The target was pyridoxamine 5'-phosphate oxidase from Cellulomonas.

Target sequence: MATTPDAALASVRDALAAATTRRTPFTLASLATASADGAPRSRSVILRAWDVDRAVLGIATDARSAKVREIRADPRVALVVWDDDTQVQVRLEGRAAVLEDADERRRRWDALGTRSRRGYATLAAPGTPVDPGGTPAQDDDEAAWFGRFAWVEVAVDRVDRLDLSTDPHDRVVAERDGAGWRARRVAP

Starting minibinder sequence: DRWEFEELIEELKEEVKKLPPEDQEDFREIIGFLEDFLEEDDLDPELLIFWINYLRREIEEAMK

The predicted pose of the binder on its target:
């Protein structure tokens, strides 16, 4: 029995909650951004928060990174998550913004694990050329690490869930409609 | 079994160093998360292995 469109949307919302609290295959996502010349760029990111009522995902990243520059110039983004066990793909679309509130940024930083915070120790901005065979220099100044930290929020306005585990495949698209959602089954 | 995962993650770090500098930071973000996950009390080793293998493949593709 195929799931209803509303049930499929609810399952995505539940899966994003699980991905950001319990670690699931959906925790690792591909994030697509637009570069300055319009070329698409993508990379893996970790989903760290999901506010189901606002439909906002949270991502920790380096403030100096290309993805942050790209989001500031063009906020349109897409995300793809895949679960090989369930055979479900979810595509998410929306607008990203770099969080400006200092108190909330500090709270998000404090919630990171020690090893995640250490990733901000690199002195040179991502992409800065290094000598052949060299490792980028690092420091032990944790206050400076925080200065390199950005929290990115993605306000999701479109969900596209493809379930490949059934025959035929089941696909539901949902779009934000005011405070709610409009979900419908579509051709896979 | 933790030390085996630590060795696999260290191998990922060495492979990341071979990438163009602009690509390295994105992988370091993921690797830092994996290291934190390895320290969690209720570690799911199958999920960790899945992510390590996924990243190994992503790094290999980035080298091409």

All structures and binding effects described here were predicted by computer, not measured.

Round 1 changed binder Glu40 to Leu and Tyr54 to Leu, and predicted affinity was lower than for the starting design, which remained the baseline. Glu40, in a loop, had formed a salt bridge with target Arg23, which uncharged leucine could not replace. Leu54 still rested against target Leu28. The lost charge pair was a plausible cause, although the edits were not tested separately.

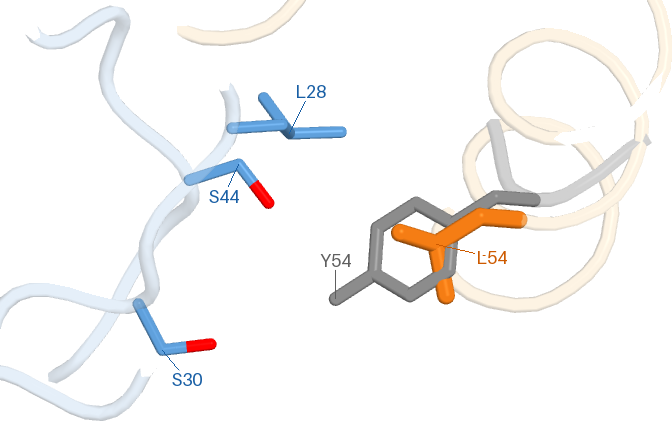
Tyr54 to Leu near target Leu28, Ser30 and Ser44, with the old side chain gray, the new one orange and target residues blue. In every panel, a dashed line is a polar contact in that particular model; a bond that most other predictions lack is treated as absent in the text.

In round 2, binder Glu29 to Asp left predicted affinity about the same, and the edit was not kept. From the second helix, Glu29 had hydrogen-bonded to target Thr61 and the backbone of Asp62 and paired with Lys67. The shorter aspartate gave these up but formed a salt bridge with target Arg48, which may have compensated.

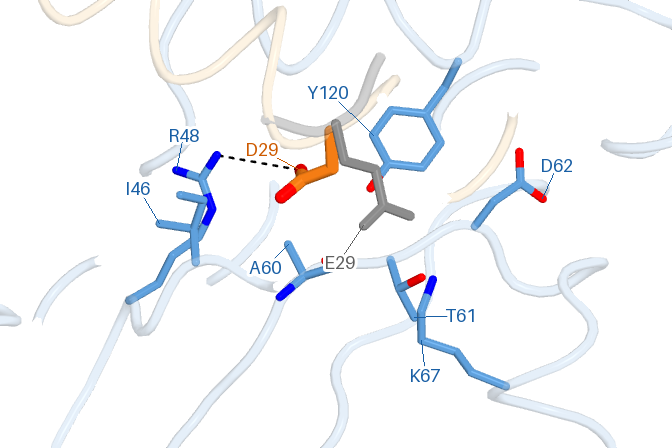
Glu29 to Asp among target Arg48, Thr61, Asp62 and Lys67.

Round 3 combined binder Glu35 to Asp with Asp36 to Val, for a large predicted loss. Glu35 had paired with target Arg115, while Asp36 had hydrogen-bonded to the backbone of target Thr114, Arg115 and Ser116 and to the Ser116 side chain. Valine's side chain cannot accept hydrogen bonds, a likely problem here, but the variant could not be placed reliably on the target. The baseline stood.

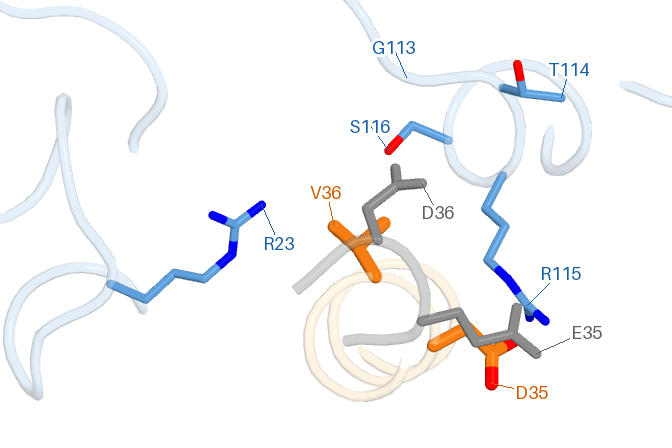
Glu35 to Asp and Asp36 to Val beside target Thr114, Arg115 and Ser116.

Binder Glu40 to Asn and Leu47 to Asn, in round 4, were predicted to destabilize the complex greatly and were discarded. Leu47, in the third helix, had lain across target Arg23, Thr24 and Pro25, whereas the polar asparagine only grazed the first two. The salt bridge from position 40 to Arg23 also vanished, so the damage may have been both hydrophobic and electrostatic.

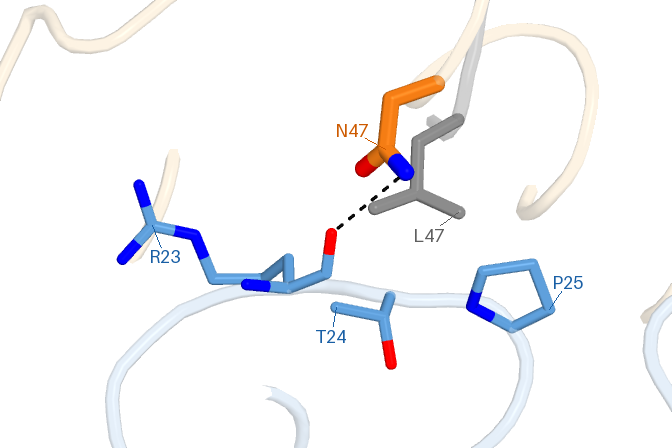
Leu47 to Asn next to target Arg23, Thr24 and Pro25.

Round 5 changed binder Gly32 to Ala, and predicted affinity increased. Glycine had only brushed target Arg115 and Ser116, while the new methyl group settled against Arg115. Alanine also favors a helix more than glycine does, so it may have both filled a small gap and steadied the second helix. This design became the baseline.

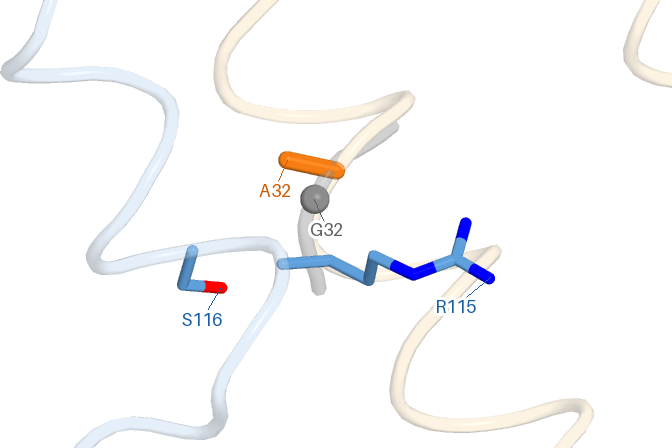
Gly32 to Ala beside target Arg115 and Ser116.

With binder Phe33 to Met in round 6, predicted affinity fell sharply. The ring had touched target Arg23, Thr27 and Ile46, but methionine reached only Ile46. One helical turn away, binder Glu29 lost its salt bridge to target Lys67, suggesting that the disturbance spread beyond the edited site. Phenylalanine stayed.

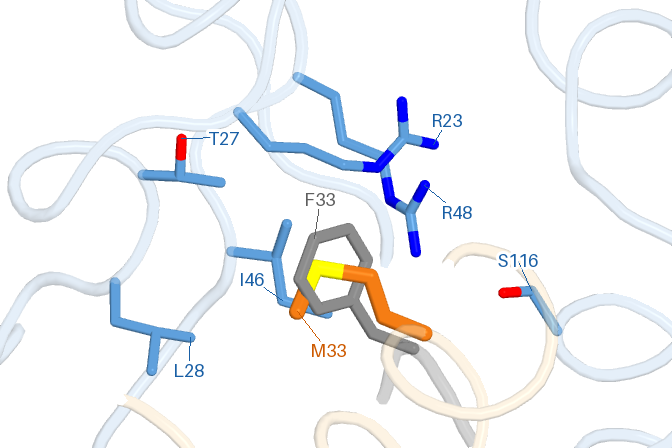
Phe33 to Met among target Arg23, Thr27 and Ile46.

Round 7 paired binder Ile30 to Gln with Ala32 to Gly, and the design ranked far below the baseline. Ile30 had sat against target Leu28, Ser44, Val45 and Ile46, a largely nonpolar stretch of strand. Glutamine hydrogen-bonded to the Ser44 backbone but lost Leu28 and Val45, and glycine gave up the snug contact with target Arg115. Reversing the helpful alanine edit probably accounted for part of the drop, and both edits were rejected.

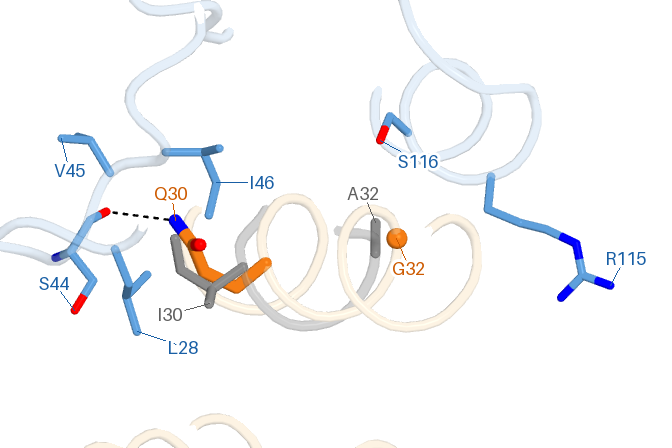
Ile30 to Gln and Ala32 to Gly, with target Leu28, Ser44, Val45, Ile46 and Arg115.

In round 8, binder Glu29 to Asn brought a predicted loss and was set aside. Asparagine made no lasting contact in place of those with target Thr61, Asp62 and Lys67. Since the similarly sized aspartate had been tolerated, the likely shortcoming was the inability of a neutral amide to form a salt bridge.

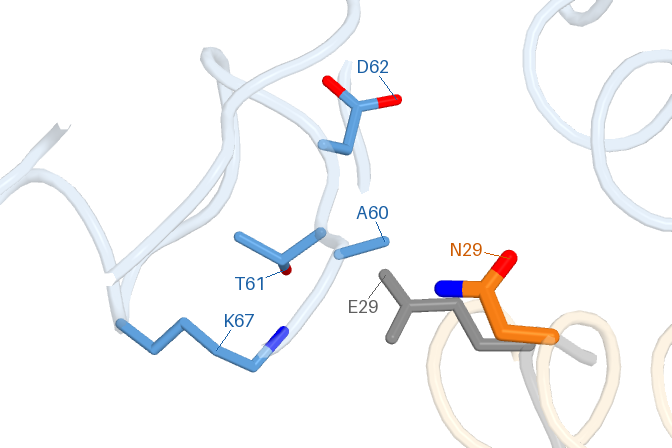
Glu29 to Asn near target Thr61, Asp62 and Lys67.

Round 9 tried binder Leu47 to Phe, which gave much lower predicted affinity. The ring kept target Arg23 and Thr24 but lost Pro25, and binder Glu29 again parted from target Lys67. Both side chains are hydrophobic, so shape probably mattered, with the larger, flatter one shifting how the binder sat. The baseline kept leucine.

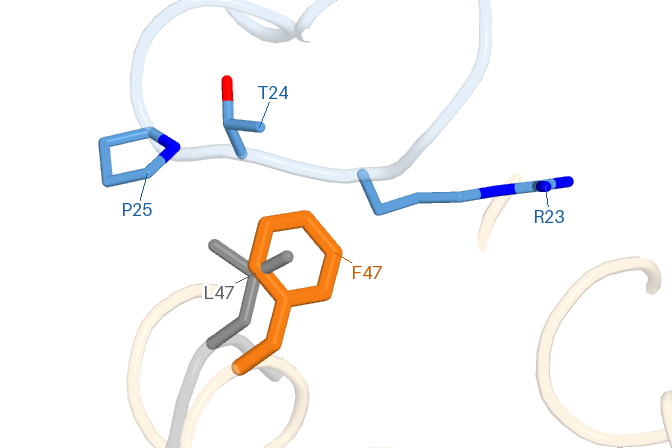
Leu47 to Phe against target Arg23, Thr24 and Pro25.

Binder Phe33 to Val and Asp36 to Leu were tested in round 10, and predicted affinity decreased steeply. No trustworthy binding arrangement emerged, so the new contacts could not be read. As in round 3, a nonpolar residue had replaced the aspartate that hydrogen-bonded to target Thr114 through Ser116, although the edit at position 33 could also have contributed. Neither was retained.

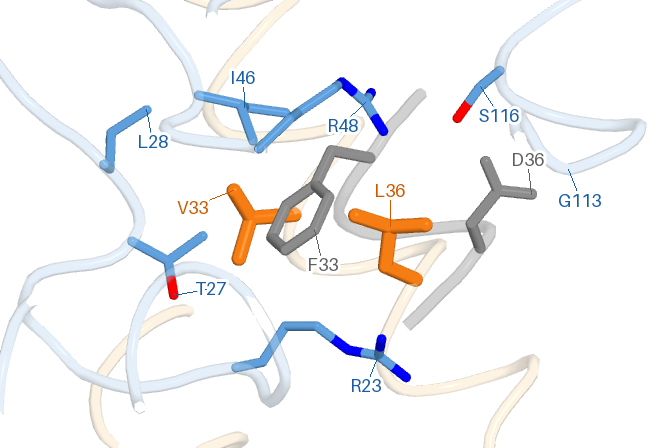
Phe33 to Val and Asp36 to Leu, with target Arg23, Thr27, Ile46, Gly113 and Ser116.

In round 11, binder Leu47 to Trp with Trp51 to Phe ranked lower, leaving the baseline unchanged. Phe51 preserved the contacts with target Thr27 and Leu28, but Trp47 met only Pro25 and lost Arg23 and Thr24. This pointed to a poor fit of the bulky ring at position 47, without isolating it.

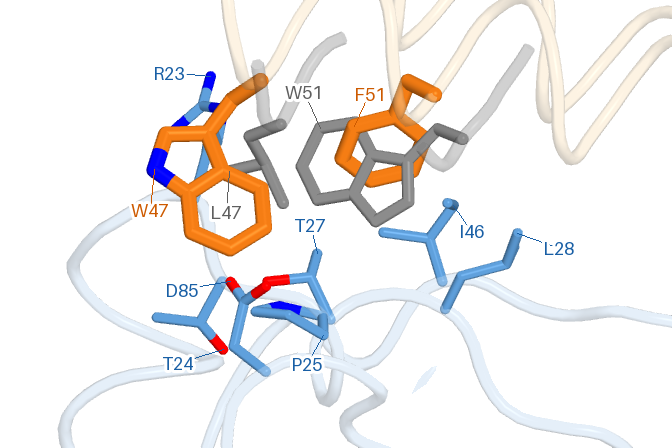
Leu47 to Trp and Trp51 to Phe along target Arg23, Thr24, Pro25, Thr27 and Leu28.

Round 12 changed binder Glu25 to Gln and Ile30 to Val, which together were predicted to stabilize the complex. Glu25 had lain close to the similarly charged target Asp62, and glutamine removed that likely repulsion while staying against Pro126. The smaller Val30 lost target Leu28 in this model but kept Ser44, Val45 and Ile46. Either edit could have supplied the benefit, and both entered the baseline.

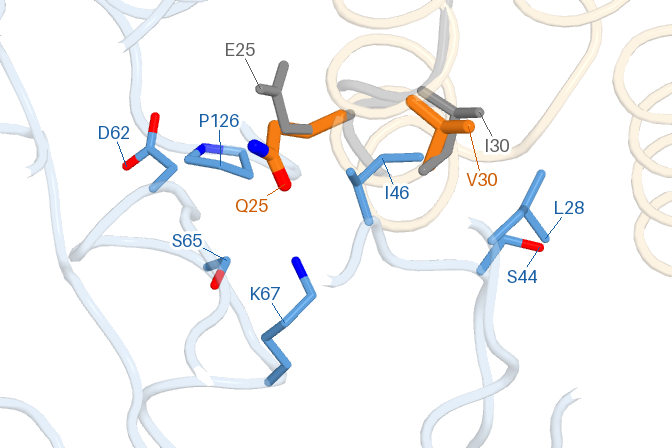
Glu25 to Gln and Ile30 to Val, with target Leu28, Ser44, Ile46, Asp62 and Pro126.

Binder Glu29 to Lys and Phe33 to Gln, in round 13, made little difference to predicted affinity and were not adopted. Despite the charge reversal, Lys29 found partners, forming a salt bridge with target Asp62 and a hydrogen bond to the Gly119 backbone. Gln33 stayed against target Ile46 and hydrogen-bonded to Arg48. These new polar contacts apparently offset the lost ones, which included the salt bridge from binder Asp26 to target Arg43.

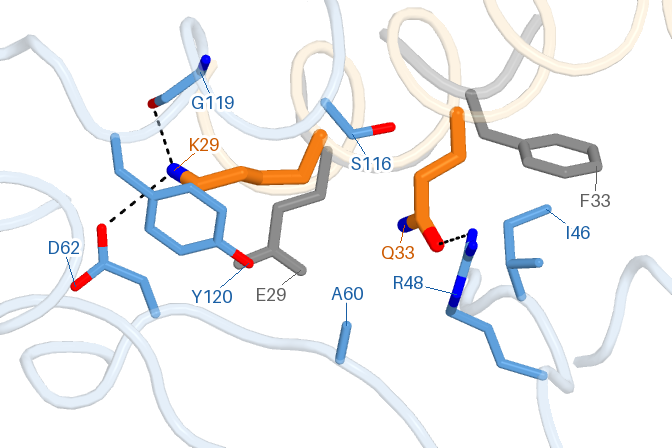
Glu29 to Lys and Phe33 to Gln among target Ile46, Arg48, Asp62 and Gly119.

Round 14 introduced binder Phe33 to Ala and Phe50 to Lys, and the result was a predicted gain. Ala33 touched only target Ile46, but binder Phe37 now reached Thr27 and Ile46, apparently taking over from the missing ring. In the third helix, position 50 traded contacts with target Pro25, Trp82 and Asp84 for a salt bridge with Asp85. Repacking, the new charge pair or both may have helped, and the pair was carried into the baseline.

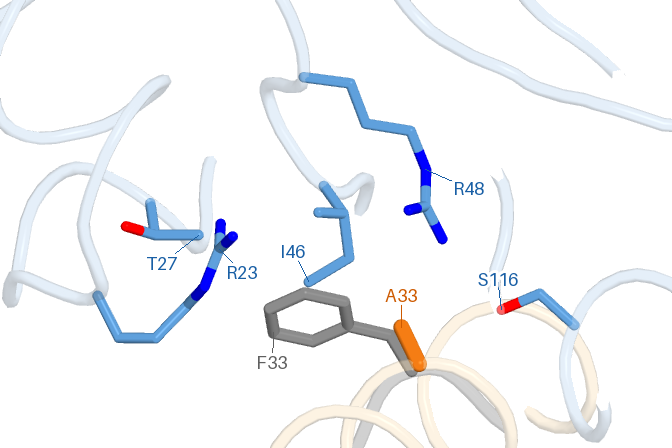
Phe33 to Ala near target Arg23, Thr27 and Ile46.

In round 15, binder Glu6 to Gln and Trp51 to Tyr ranked about level with the baseline, which was retained. Position 6, in the first helix, went from having no persistent contact to skimming target Arg115. Tyr51 lost target Arg23 and Thr27, kept Leu28, and gained a hydrogen bond to the Thr24 backbone, seemingly an even exchange.

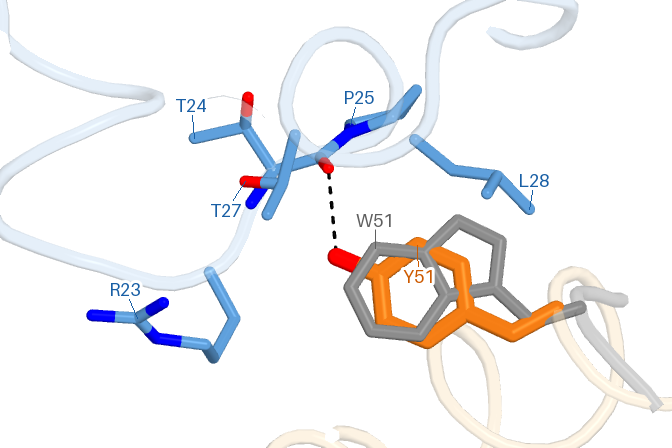
Trp51 to Tyr beside target Arg23, Thr24, Thr27 and Leu28.

Round 16 made the binder edits Lys13 to Gln and Leu47 to Val, and predicted affinity decreased. Removing the positive charge near target Arg115 might have been expected to help. However, the shorter Val47 held only target Thr24 and Pro25 and no longer reached Arg23, which was the likelier source of the loss. Both edits were dropped.

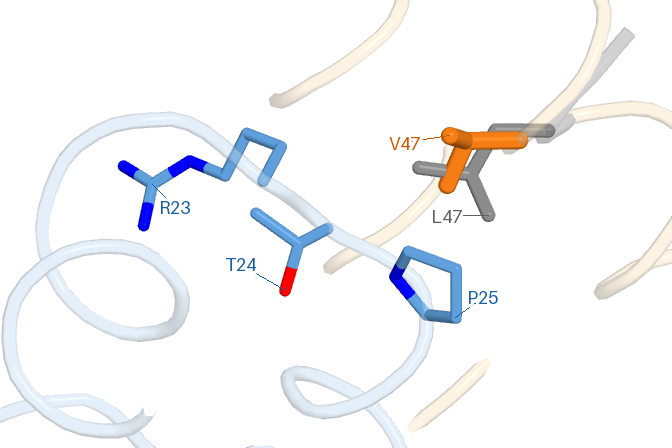
Leu47 to Val facing target Arg23, Thr24 and Pro25.

With binder Leu34 to Phe and Phe37 to Tyr in round 17, predicted affinity was essentially unchanged. Leu34 had made no regular contact, and phenylalanine came only lightly against target Leu28 and Ile46. Tyr37 added a hydrogen bond to target Arg23 but lost Thr27, and binder Val30 slipped off target Ile46. The changes seemed to cancel, and the baseline stayed.

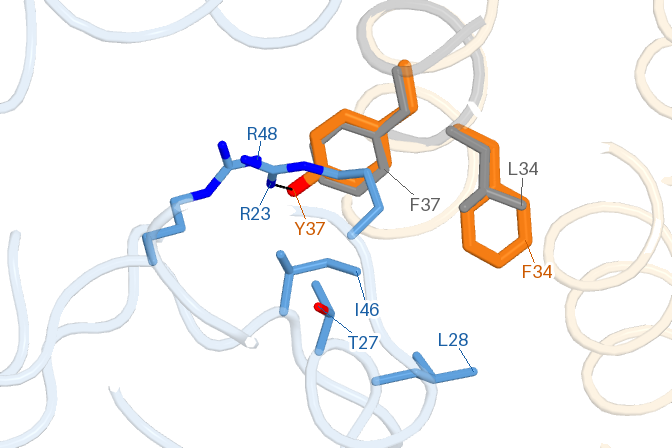
Leu34 to Phe and Phe37 to Tyr among target Arg23, Thr27, Leu28 and Ile46.

The best design was the one from round 14, carrying Glu25 to Gln, Ile30 to Val, Gly32 to Ala, Phe33 to Ala and Phe50 to Lys. Its predicted affinity was far higher than that of the starting design, and its interface was modelled with confidence.

Final sequence: DRWEFEELIEELKEEVKKLPPEDQQDFREVIAALEDFLEEDDLDPELLIKWINYLRREIEEAMK

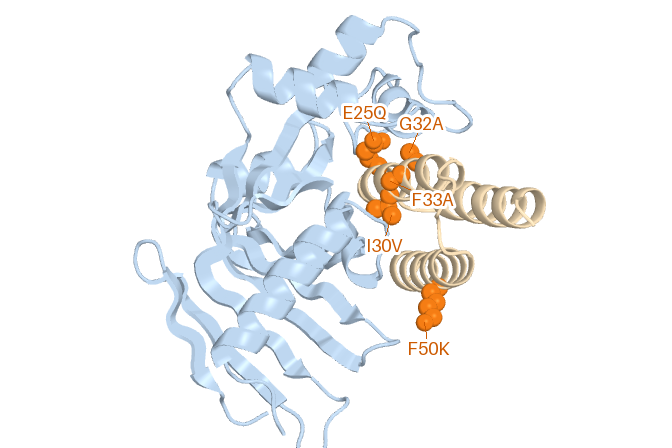
The final complex, with the target pale blue, the binder pale orange and side chains that differ from the start as orange spheres.

Overall, the predictions favored a close-fitting nonpolar center on the binder's second and third helices. Binder Val30, Ala33 and Phe37 covered target Ile46 and its surroundings, and aromatic residues at 51 and 54 lay against target Leu28. Binder position 47 preferred leucine, the only residue tried that spanned target Arg23, Thr24 and Pro25. Position 33 did not need a ring in the best design, yet methionine alone had fared badly, so its preference probably depended on its neighbors.

Around that center, the predictions favored matched polar partners. These were binder Asp36 at target Thr114 through Ser116, Glu35 and a small Ala32 at Arg115, Asp26 at Arg43 and Lys67, Glu40 at Arg23, and Lys50 at Asp85. Binder position 29 did best with a charged residue able to find a salt bridge, and the best design had a neutral residue at 25, near target Asp62. The choices to avoid were glycine at 32, asparagine at 29, methionine at 33 and the tested replacements for Leu47. Nonpolar residues at 36, uncharged ones at 40 and glutamine at 30 also looked unfavorable, although each was seen only alongside another edit.